Our target is a VOC family protein from Pseudomonadota, or possibly one domain of it. The site we care about is made of two helical stretches and the loops and strands beside them.

Here is the target: MIGYTCVGTNDLDRAVHFYSELFGLLGAQAFFKSDRGIGWGVSRDKPMFSVLKPFNGEQATAGNGTMVALSASSPEEVQALHAKAIALGGTDEGSPGPRGSGFYGAYFRDLDGNKLAAFCMVKV

And here is the starting binder, a nanobody of 117 residues: QVQLQESGGGLVQAGGSLRLSCKASGIIFSNNVMTWYRQAPGKERELVALIGLQGSSFTVDSVKGRFTISRDNVQNTVYLEMNNLKPEDTAVYYCNARDVETEIHYWGQGTQVTVSS

Here is the predicted structure of the unmutated complex.
Amino acid sequence: MIGYTCVGTNDLDRAVHFYSELFGLLGAQAFFKSDRGIGWGVSRDKPMFSVLKPFNGEQATAGNGTMVALSASSPEEVQALHAKAIALGGTDEGSPGPRGSGFYGAYFRDLDGNKLAAFCMVKV
Amino acid sequence: QVQLQESGGGLVQAGGSLRLSCKASGIIFSNNVMTWYRQAPGKERELVALIGLQGSSFTVDSVKGRFTISRDNVQNTVYLEMNNLKPEDTAVYYCNARDVETEIHYWGQGTQVTVSS
Repeated sequence: MIGYTCVGTNDLDRAVHFYSELFGLLGAQAFFKSDRGIGWGVSRDKPMFSVLKPFNGEQATAGNGTMVALSASSPEEVQALHAKAIALGGTDEGSPGPRGSGFYGAYFRDLDGNKLAAFCMVKV
Repeated sequence: QVQLQESGGGLVQAGGSLRLSCKASGIIFSNNVMTWYRQAPGKERELVALIGLQGSSFTVDSVKGRFTISRDNVQNTVYLEMNNLKPEDTAVYYCNARDVETEIHYWGQGTQVTVSS
């Protein structure tokens, strides 16, 4: 039901590097590129993630209480995504581990402070 | 029918080098994220290195700087270059392919790597 998500950036080139490297581990590719932003996905029939400079020209902010969760296929992929995000300069917001109800997840922020998760379902 | 065939394992002295290969057939190789795992006797299987479709890669800290993952989409092969091998690298190494569209995983049979001191 979600077609795409957007998060804001104050430095598009920096955000493009962060997300291209991170999403490359998921096999995602850029489907849209402009001077305002870029969008990635694994295919055109699946949800996409985009990063944009704000339309109103004001400084981007993280939006308190918002998060985008990236679906991974295994706990090892969750661990890889979290470690890669930190290596790219992201902020650790919760190390990989069980989160209850069969969720295995990790949390981090990008360089603009936008919160993300990587997660998969595991048998408890 | 999908097959992943690992090769290049064997016995090597500490400080030595090996190159593992995993040749794939029966899949659209360029649509698969490729991963090397290893499992030592009595241990859980662990991720070693992962490479995406366009070459973005990750290696675990215990082998960073010593192991390099690469892929050849013409030969449908993923490689693991292993340098400065240590006895703790002794394990069966497994190739995994994950299709980015279907999310189906395919596994090889594994190749033994034994590092003697």

Numbering runs sequentially along each chain, without an antibody scheme. Every structure here is predicted, and every effect on binding is computed from the modelled interface rather than measured.

On the target, one helical stretch includes Glu21, Gly24, Leu25 and Leu26 and leads into a loop at Gly27. The other carries Glu76, Glu77, Ala80, Ala83 and Lys84. The binder's CDR2 spans the two, its CDR3 reaches Glu77 and the loops around Gly27, Lys46 and Ser73, and its framework rests against Glu76. We compare each mutant with the best design so far, which we call the parent.

## Phenylalanine at 57

We begin in the binder's CDR2, changing serine 57 to phenylalanine. The serine hydrogen-bonds through its backbone to the target's Lys84.

The predicted verdict is a gain, and this mutant becomes the parent. Phe57 keeps the same backbone bond. Elsewhere, binder Gln54 picks up a hydrogen bond to target Gln29, while binder Arg98 loses one to the backbone of target Leu26. The ring makes no steady contact of its own, so any benefit may be indirect.

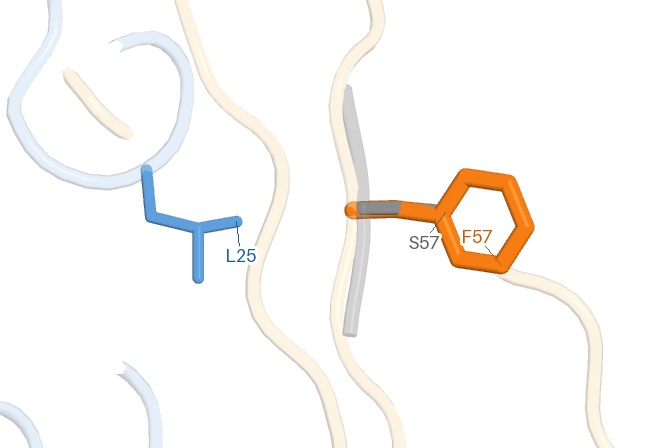
Serine 57 (gray) to phenylalanine (orange), with the target's Leu25 in blue. Here and below, any dashes link polar atoms that lie close in one sampled model; the text follows the consensus of the predictions, so the two can differ.

## Serine at 54

Next we take glutamine 54 to serine. This is the CDR2 residue that has just found the target's Gln29.

With this substitution, predicted affinity falls relative to the parent, so we keep glutamine. Ser54 has no lasting contact with the target. Both side chains can form hydrogen bonds, but serine is probably too short to span the gap.

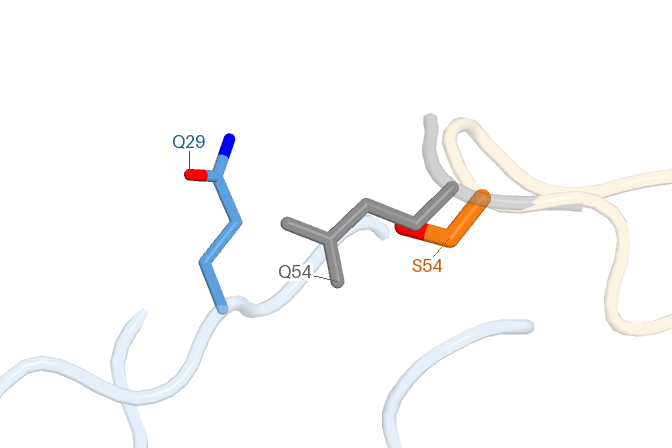
Glutamine 54 to serine, beside the target's Gln29.

## Proline at 56, alanine at 100

Now two substitutions come together: serine 56 to proline in CDR2, and valine 100 to alanine in CDR3. In the parent, the serine lies against the target's Glu21 and Gly24, while the valine touches Gly27 and makes a backbone hydrogen bond to Lys46.

Note that the pair improves computed affinity, and both are carried forward. Pro56 and Ala100 rest on the same residues as before, though the bond from position 100 to Lys46 goes. Binder Arg98 regains its bond to the target's Leu26 backbone, and binder Glu101 gains one to target Ser43. Proline may stiffen its loop, and alanine may let CDR3 settle differently, but we cannot credit either alone.

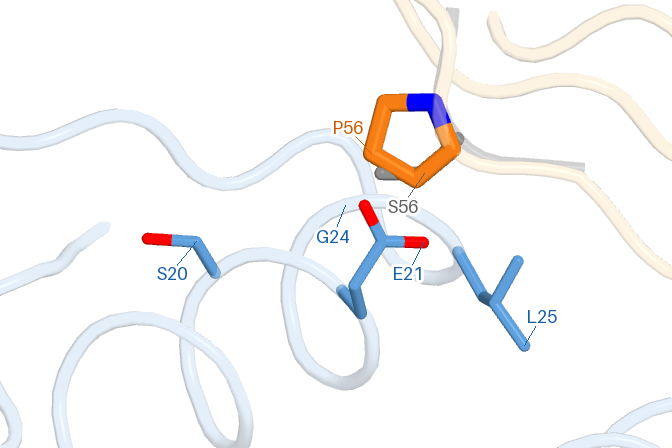
Serine 56 to proline, with the target's Ser20, Glu21, Gly24 and Leu25.

## Threonine at 53, serine at 98

This mutant combines leucine 53 to threonine with arginine 98 to serine. The leucine, in CDR2, sits against target Gly27. The arginine, in CDR3, bonds to the target's Leu26 backbone and lies along Glu77, forming a salt bridge with it.

The computed verdict is a large loss, and the parent stays. The prediction no longer places the nanobody reliably, so we have no new contacts to read. Removing a long, positive side chain from an acidic partner is a plausible cause, although losing the leucine could matter too.

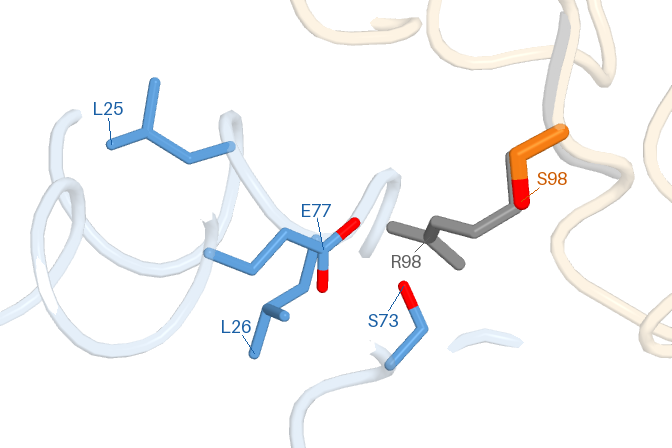
Arginine 98 to serine, with the mutant laid onto the parent's pose near target Leu25, Leu26, Ser73 and Glu77.

## Serine at 57

What happens if we change phenylalanine 57 back to serine? The phenylalanine's contact is still its backbone bond to target Lys84.

Predicted affinity roughly matches the parent's, and Phe57 stays. Serine makes the same bond, as we might expect of a main-chain interaction. The ring's earlier advantage does not show in this background, and the contacts do not tell us why.

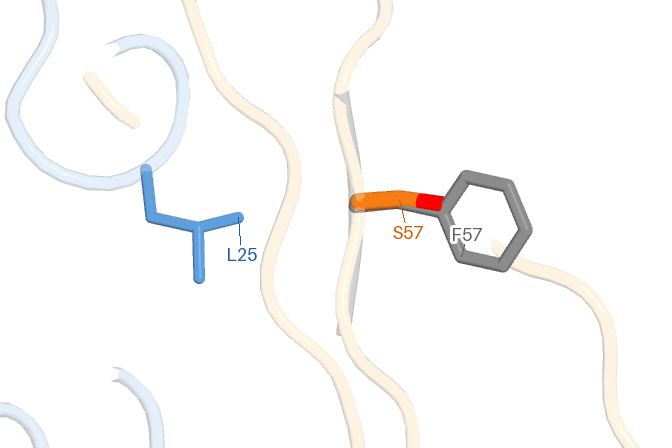
Phenylalanine 57 to serine, near the target's Leu25.

## Leucine at 58

One residue along, we change phenylalanine 58 to leucine. This ring nestles against the target's Leu25, Ala80 and Ala83, a nonpolar patch shared by the two helices.

This substitution, we note, sharply weakens predicted affinity, and it is dropped. Leu58 still touches Leu25 and Ala80 but trades Ala83 for Lys84, and binder Glu101 loses its bond to target Ser43. Being hydrophobic is apparently not enough: a smaller, branched side chain probably covers this patch less well than a flat ring.

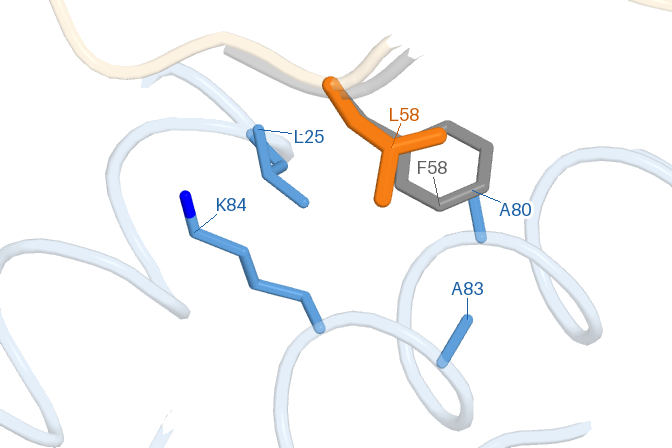
Phenylalanine 58 to leucine, among the target's Leu25, Ala80, Ala83 and Lys84.

## Serine at 52

Still in CDR2, we take glycine 52 to serine. The glycine only grazes the target's Gly24.

The verdict from the prediction is a heavy loss, with no trustworthy placement of the binder, so glycine remains. There may be no room for a side chain so near the helix, or the loop may need a backbone shape that glycine adopts easily. A residue with hardly any contact can still be hard to replace.

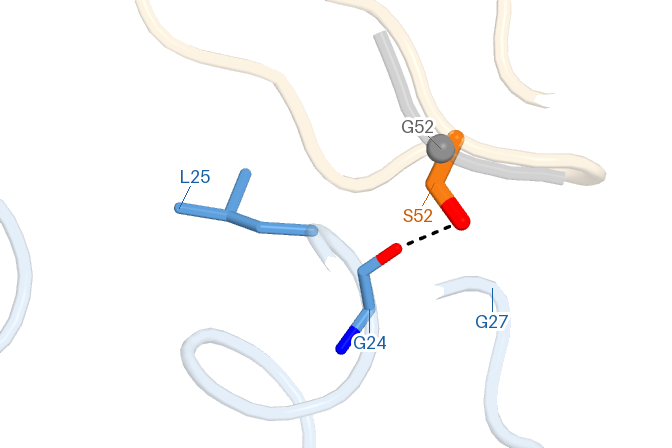
Glycine 52 to serine, with the target's Gly24, Leu25 and Gly27.

## Tyrosine at 103

Over in CDR3, we change glutamate 103 to tyrosine. The glutamate has no consistent partner on the target.

In this mutant, modelled affinity rises above the parent's, and we have a new parent. Tyr103 lies across the target's Ser71, Ala72 and Ser73 and hydrogen-bonds to the Ser71 backbone. Binder Arg98 also gains a bond to Ser73. Tyrosine likely suits these small residues because they leave the main chain accessible to a ring with a polar tip. Removing a negative charge near an acidic helix may help as well.

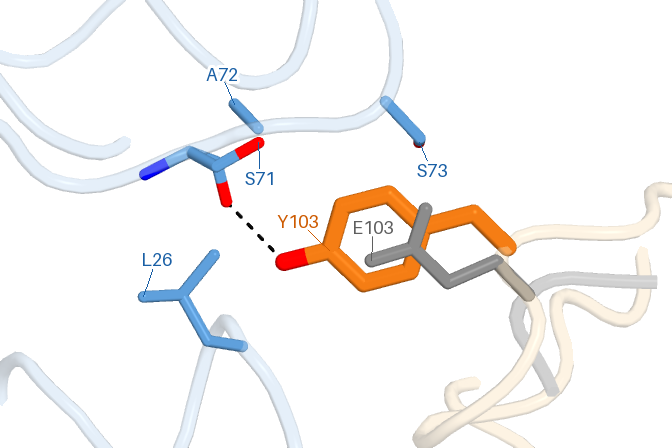
Glutamate 103 to tyrosine, with the target's Leu26, Ser71, Ala72 and Ser73.

## Proline at 33

We turn to CDR1 and change valine 33 to proline. The valine brushes the target's Leu25, Leu26 and Gly27.

Notice that the substitution weakens expected affinity, so we keep valine. Pro33 brushes the same residues, which leaves the result unexplained by contacts. Perhaps proline, with its constrained backbone and missing amide hydrogen, disturbs the nanobody's own structure.

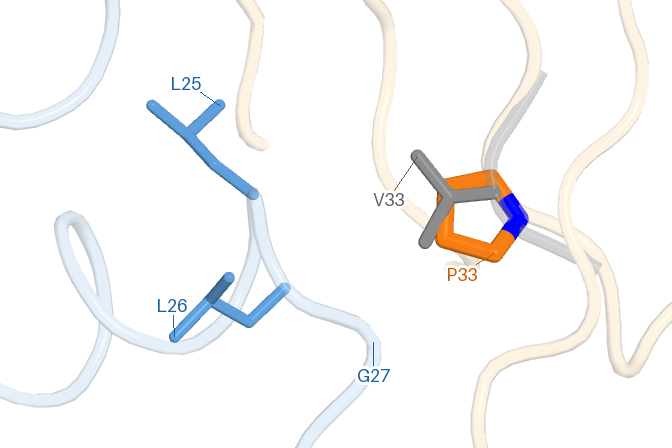
Valine 33 to proline, beside the target's Leu25, Leu26 and Gly27.

## Glutamate at 98, threonine at 103

Here we pair arginine 98 to glutamate with tyrosine 103 to threonine. The arginine engages the target's Leu26, Ser73 and Glu77, and the tyrosine covers Ser71 through Ser73.

Our computed verdict is a large loss, and neither is kept. No dependable binding arrangement emerges. Glutamate would put a negative charge by target Glu77, and threonine lacks the ring's reach, so either could contribute. Both mutants that remove Arg98 fare very badly, but each carries a second substitution.

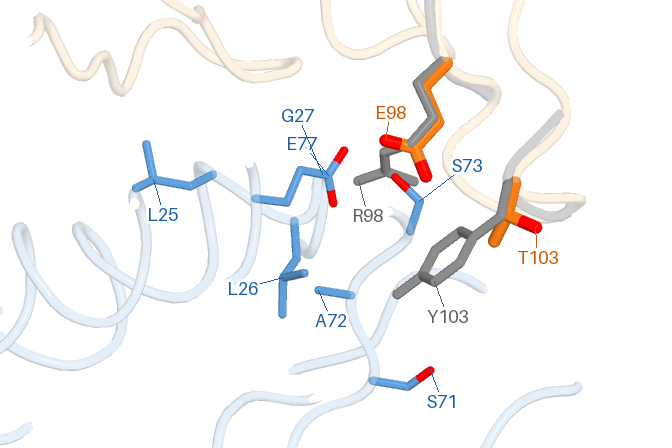
Arginine 98 to glutamate and tyrosine 103 to threonine, laid onto the parent's pose by target Leu25 to Gly27, Ser71 to Ser73, and Glu77.

## Tyrosine at 57

Back in CDR2, we take phenylalanine 57 to tyrosine, adding a hydroxyl to the residue whose backbone holds target Lys84.

The mutant's predicted affinity is about level with the parent's, which we retain. Tyr57 preserves the backbone bond, and its hydroxyl seems to find nothing useful on the target.

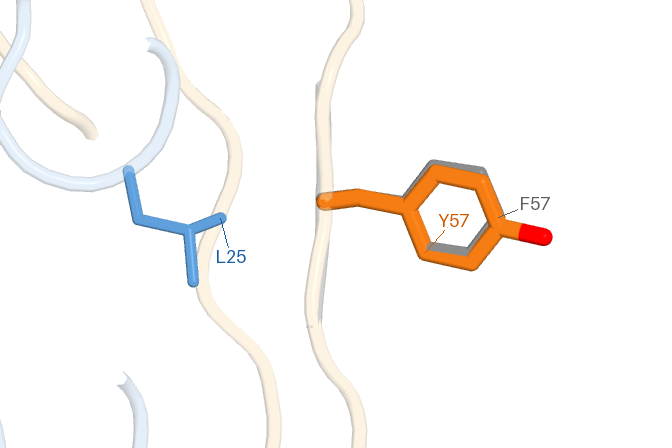
Phenylalanine 57 to tyrosine, near the target's Leu25.

## Glycine at 58

Now we change phenylalanine 58 to glycine, removing the side chain that meets the target's Leu25, Ala80 and Ala83.

Note that this greatly weakens modelled affinity, so Phe58 stays. The nanobody shifts, and Gly58 forms a hydrogen bond with target Gly24, backbone to backbone. The binder's Arg45 makes a salt bridge to target Glu76, and its Leu47 and Leu50 reach target Glu77 and Leu26, respectively. Meanwhile, its Leu53 leaves target Gly27, and its Pro56 leaves Glu21 and Gly24. The new contacts apparently cannot replace a ring that seats CDR2.

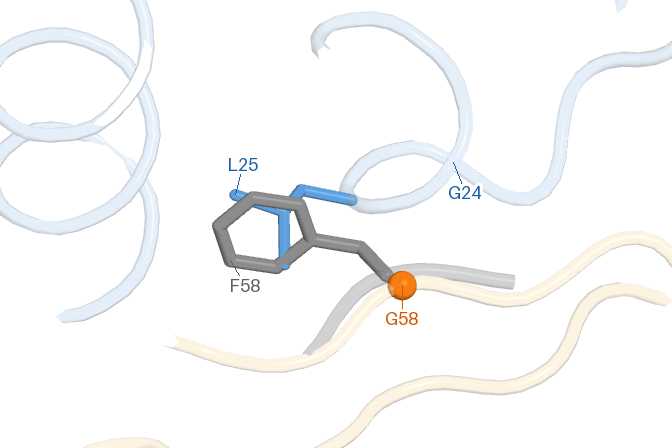
Phenylalanine 58 to glycine, with the parent laid onto the new pose beside target Gly24 and Leu25.

## Histidine at 100

In CDR3, we change alanine 100 to histidine. The alanine rests on the target's Gly27.

The predicted verdict is neutral, and we stay with alanine. His100 keeps that contact and adds a hydrogen bond to the Gly27 backbone. The bond may only repay the cost of taking polar groups out of water.

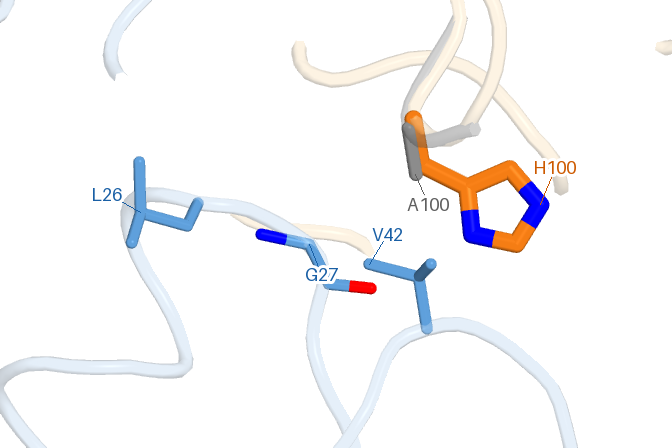
Alanine 100 to histidine, with the target's Leu26, Gly27 and Val42.

## Tryptophan at 57

We next take phenylalanine 57 to tryptophan, enlarging the ring on the residue that bonds to target Lys84.

Computed affinity stays close to the parent's, and the parent is unchanged. Trp57 makes the same backbone bond as serine, phenylalanine and tyrosine, suggesting that the target mainly engages the main chain here.

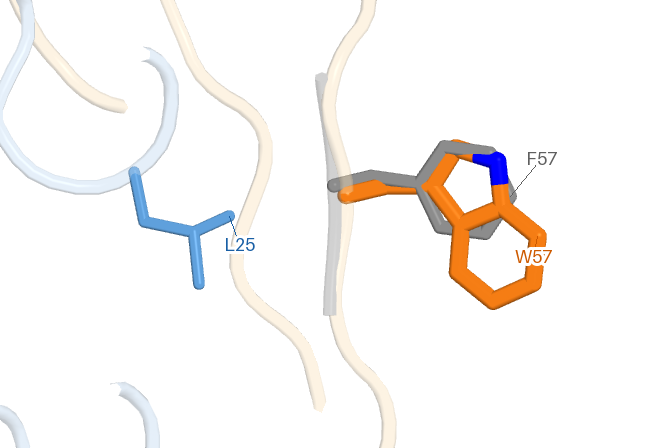
Phenylalanine 57 to tryptophan, near the target's Leu25.

## Isoleucine at 103

Consider tyrosine 103 to isoleucine. The tyrosine lies over the target's Ser71, Ala72 and Ser73, bonded to the Ser71 backbone.

We note weaker predicted affinity and keep tyrosine. Ile103 makes no sustained contact with the target. Nonpolar bulk alone seems insufficient, though we cannot separate the value of the ring from that of its hydroxyl.

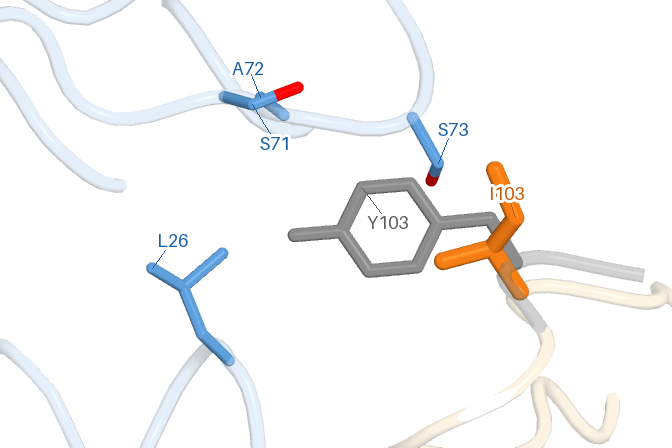
Tyrosine 103 to isoleucine, with the target's Leu26, Ser71, Ala72 and Ser73.

## What the target wants

The best design carries serine 56 to proline, serine 57 to phenylalanine, valine 100 to alanine and glutamate 103 to tyrosine. It is predicted to bind far better than the start, with a confidently modelled interface.

Here is its sequence: QVQLQESGGGLVQAGGSLRLSCKASGIIFSNNVMTWYRQAPGKERELVALIGLQGPFFTVDSVKGRFTISRDNVQNTVYLEMNNLKPEDTAVYYCNARDAETYIHYWGQGTQVTVSS

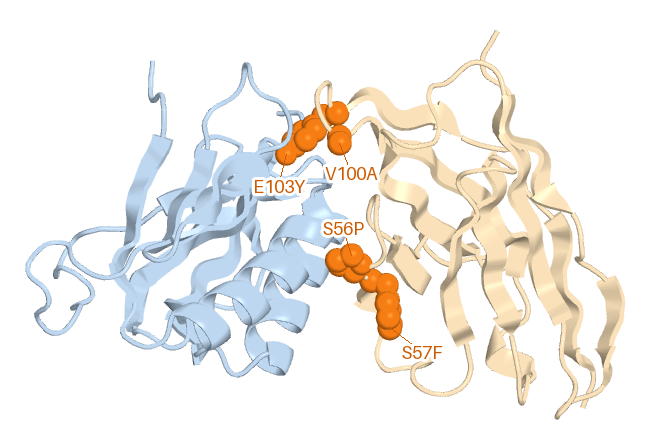
The whole final complex, with the target pale blue, the binder pale orange and the side chains that differ from the start as orange spheres.

The predictions favor a binder with phenylalanine at 58, covering the target's Leu25, Ala80 and Ala83, and tyrosine at 103, lying along the target's Ser71 to Ser73. They also appear to favor arginine at 98, paired with target Glu77, although that evidence comes from double substitutions.

Around these, they favor keeping the binder's Gly52, Val33 and Gln54, even though the glutamine's hydrogen bond is not a steady feature of the final interface. Pro56 and Ala100 are supported only as a pair. Position 100 also accepts histidine, and in the later parents position 57 accepts serine or any of the aromatic rings tried.

What they advise us to avoid is shrinking the side chain at 58, swapping the tyrosine at 103 for a short branched residue, adding a side chain at 52, putting proline at 33 and, probably, giving up the positive charge at 98.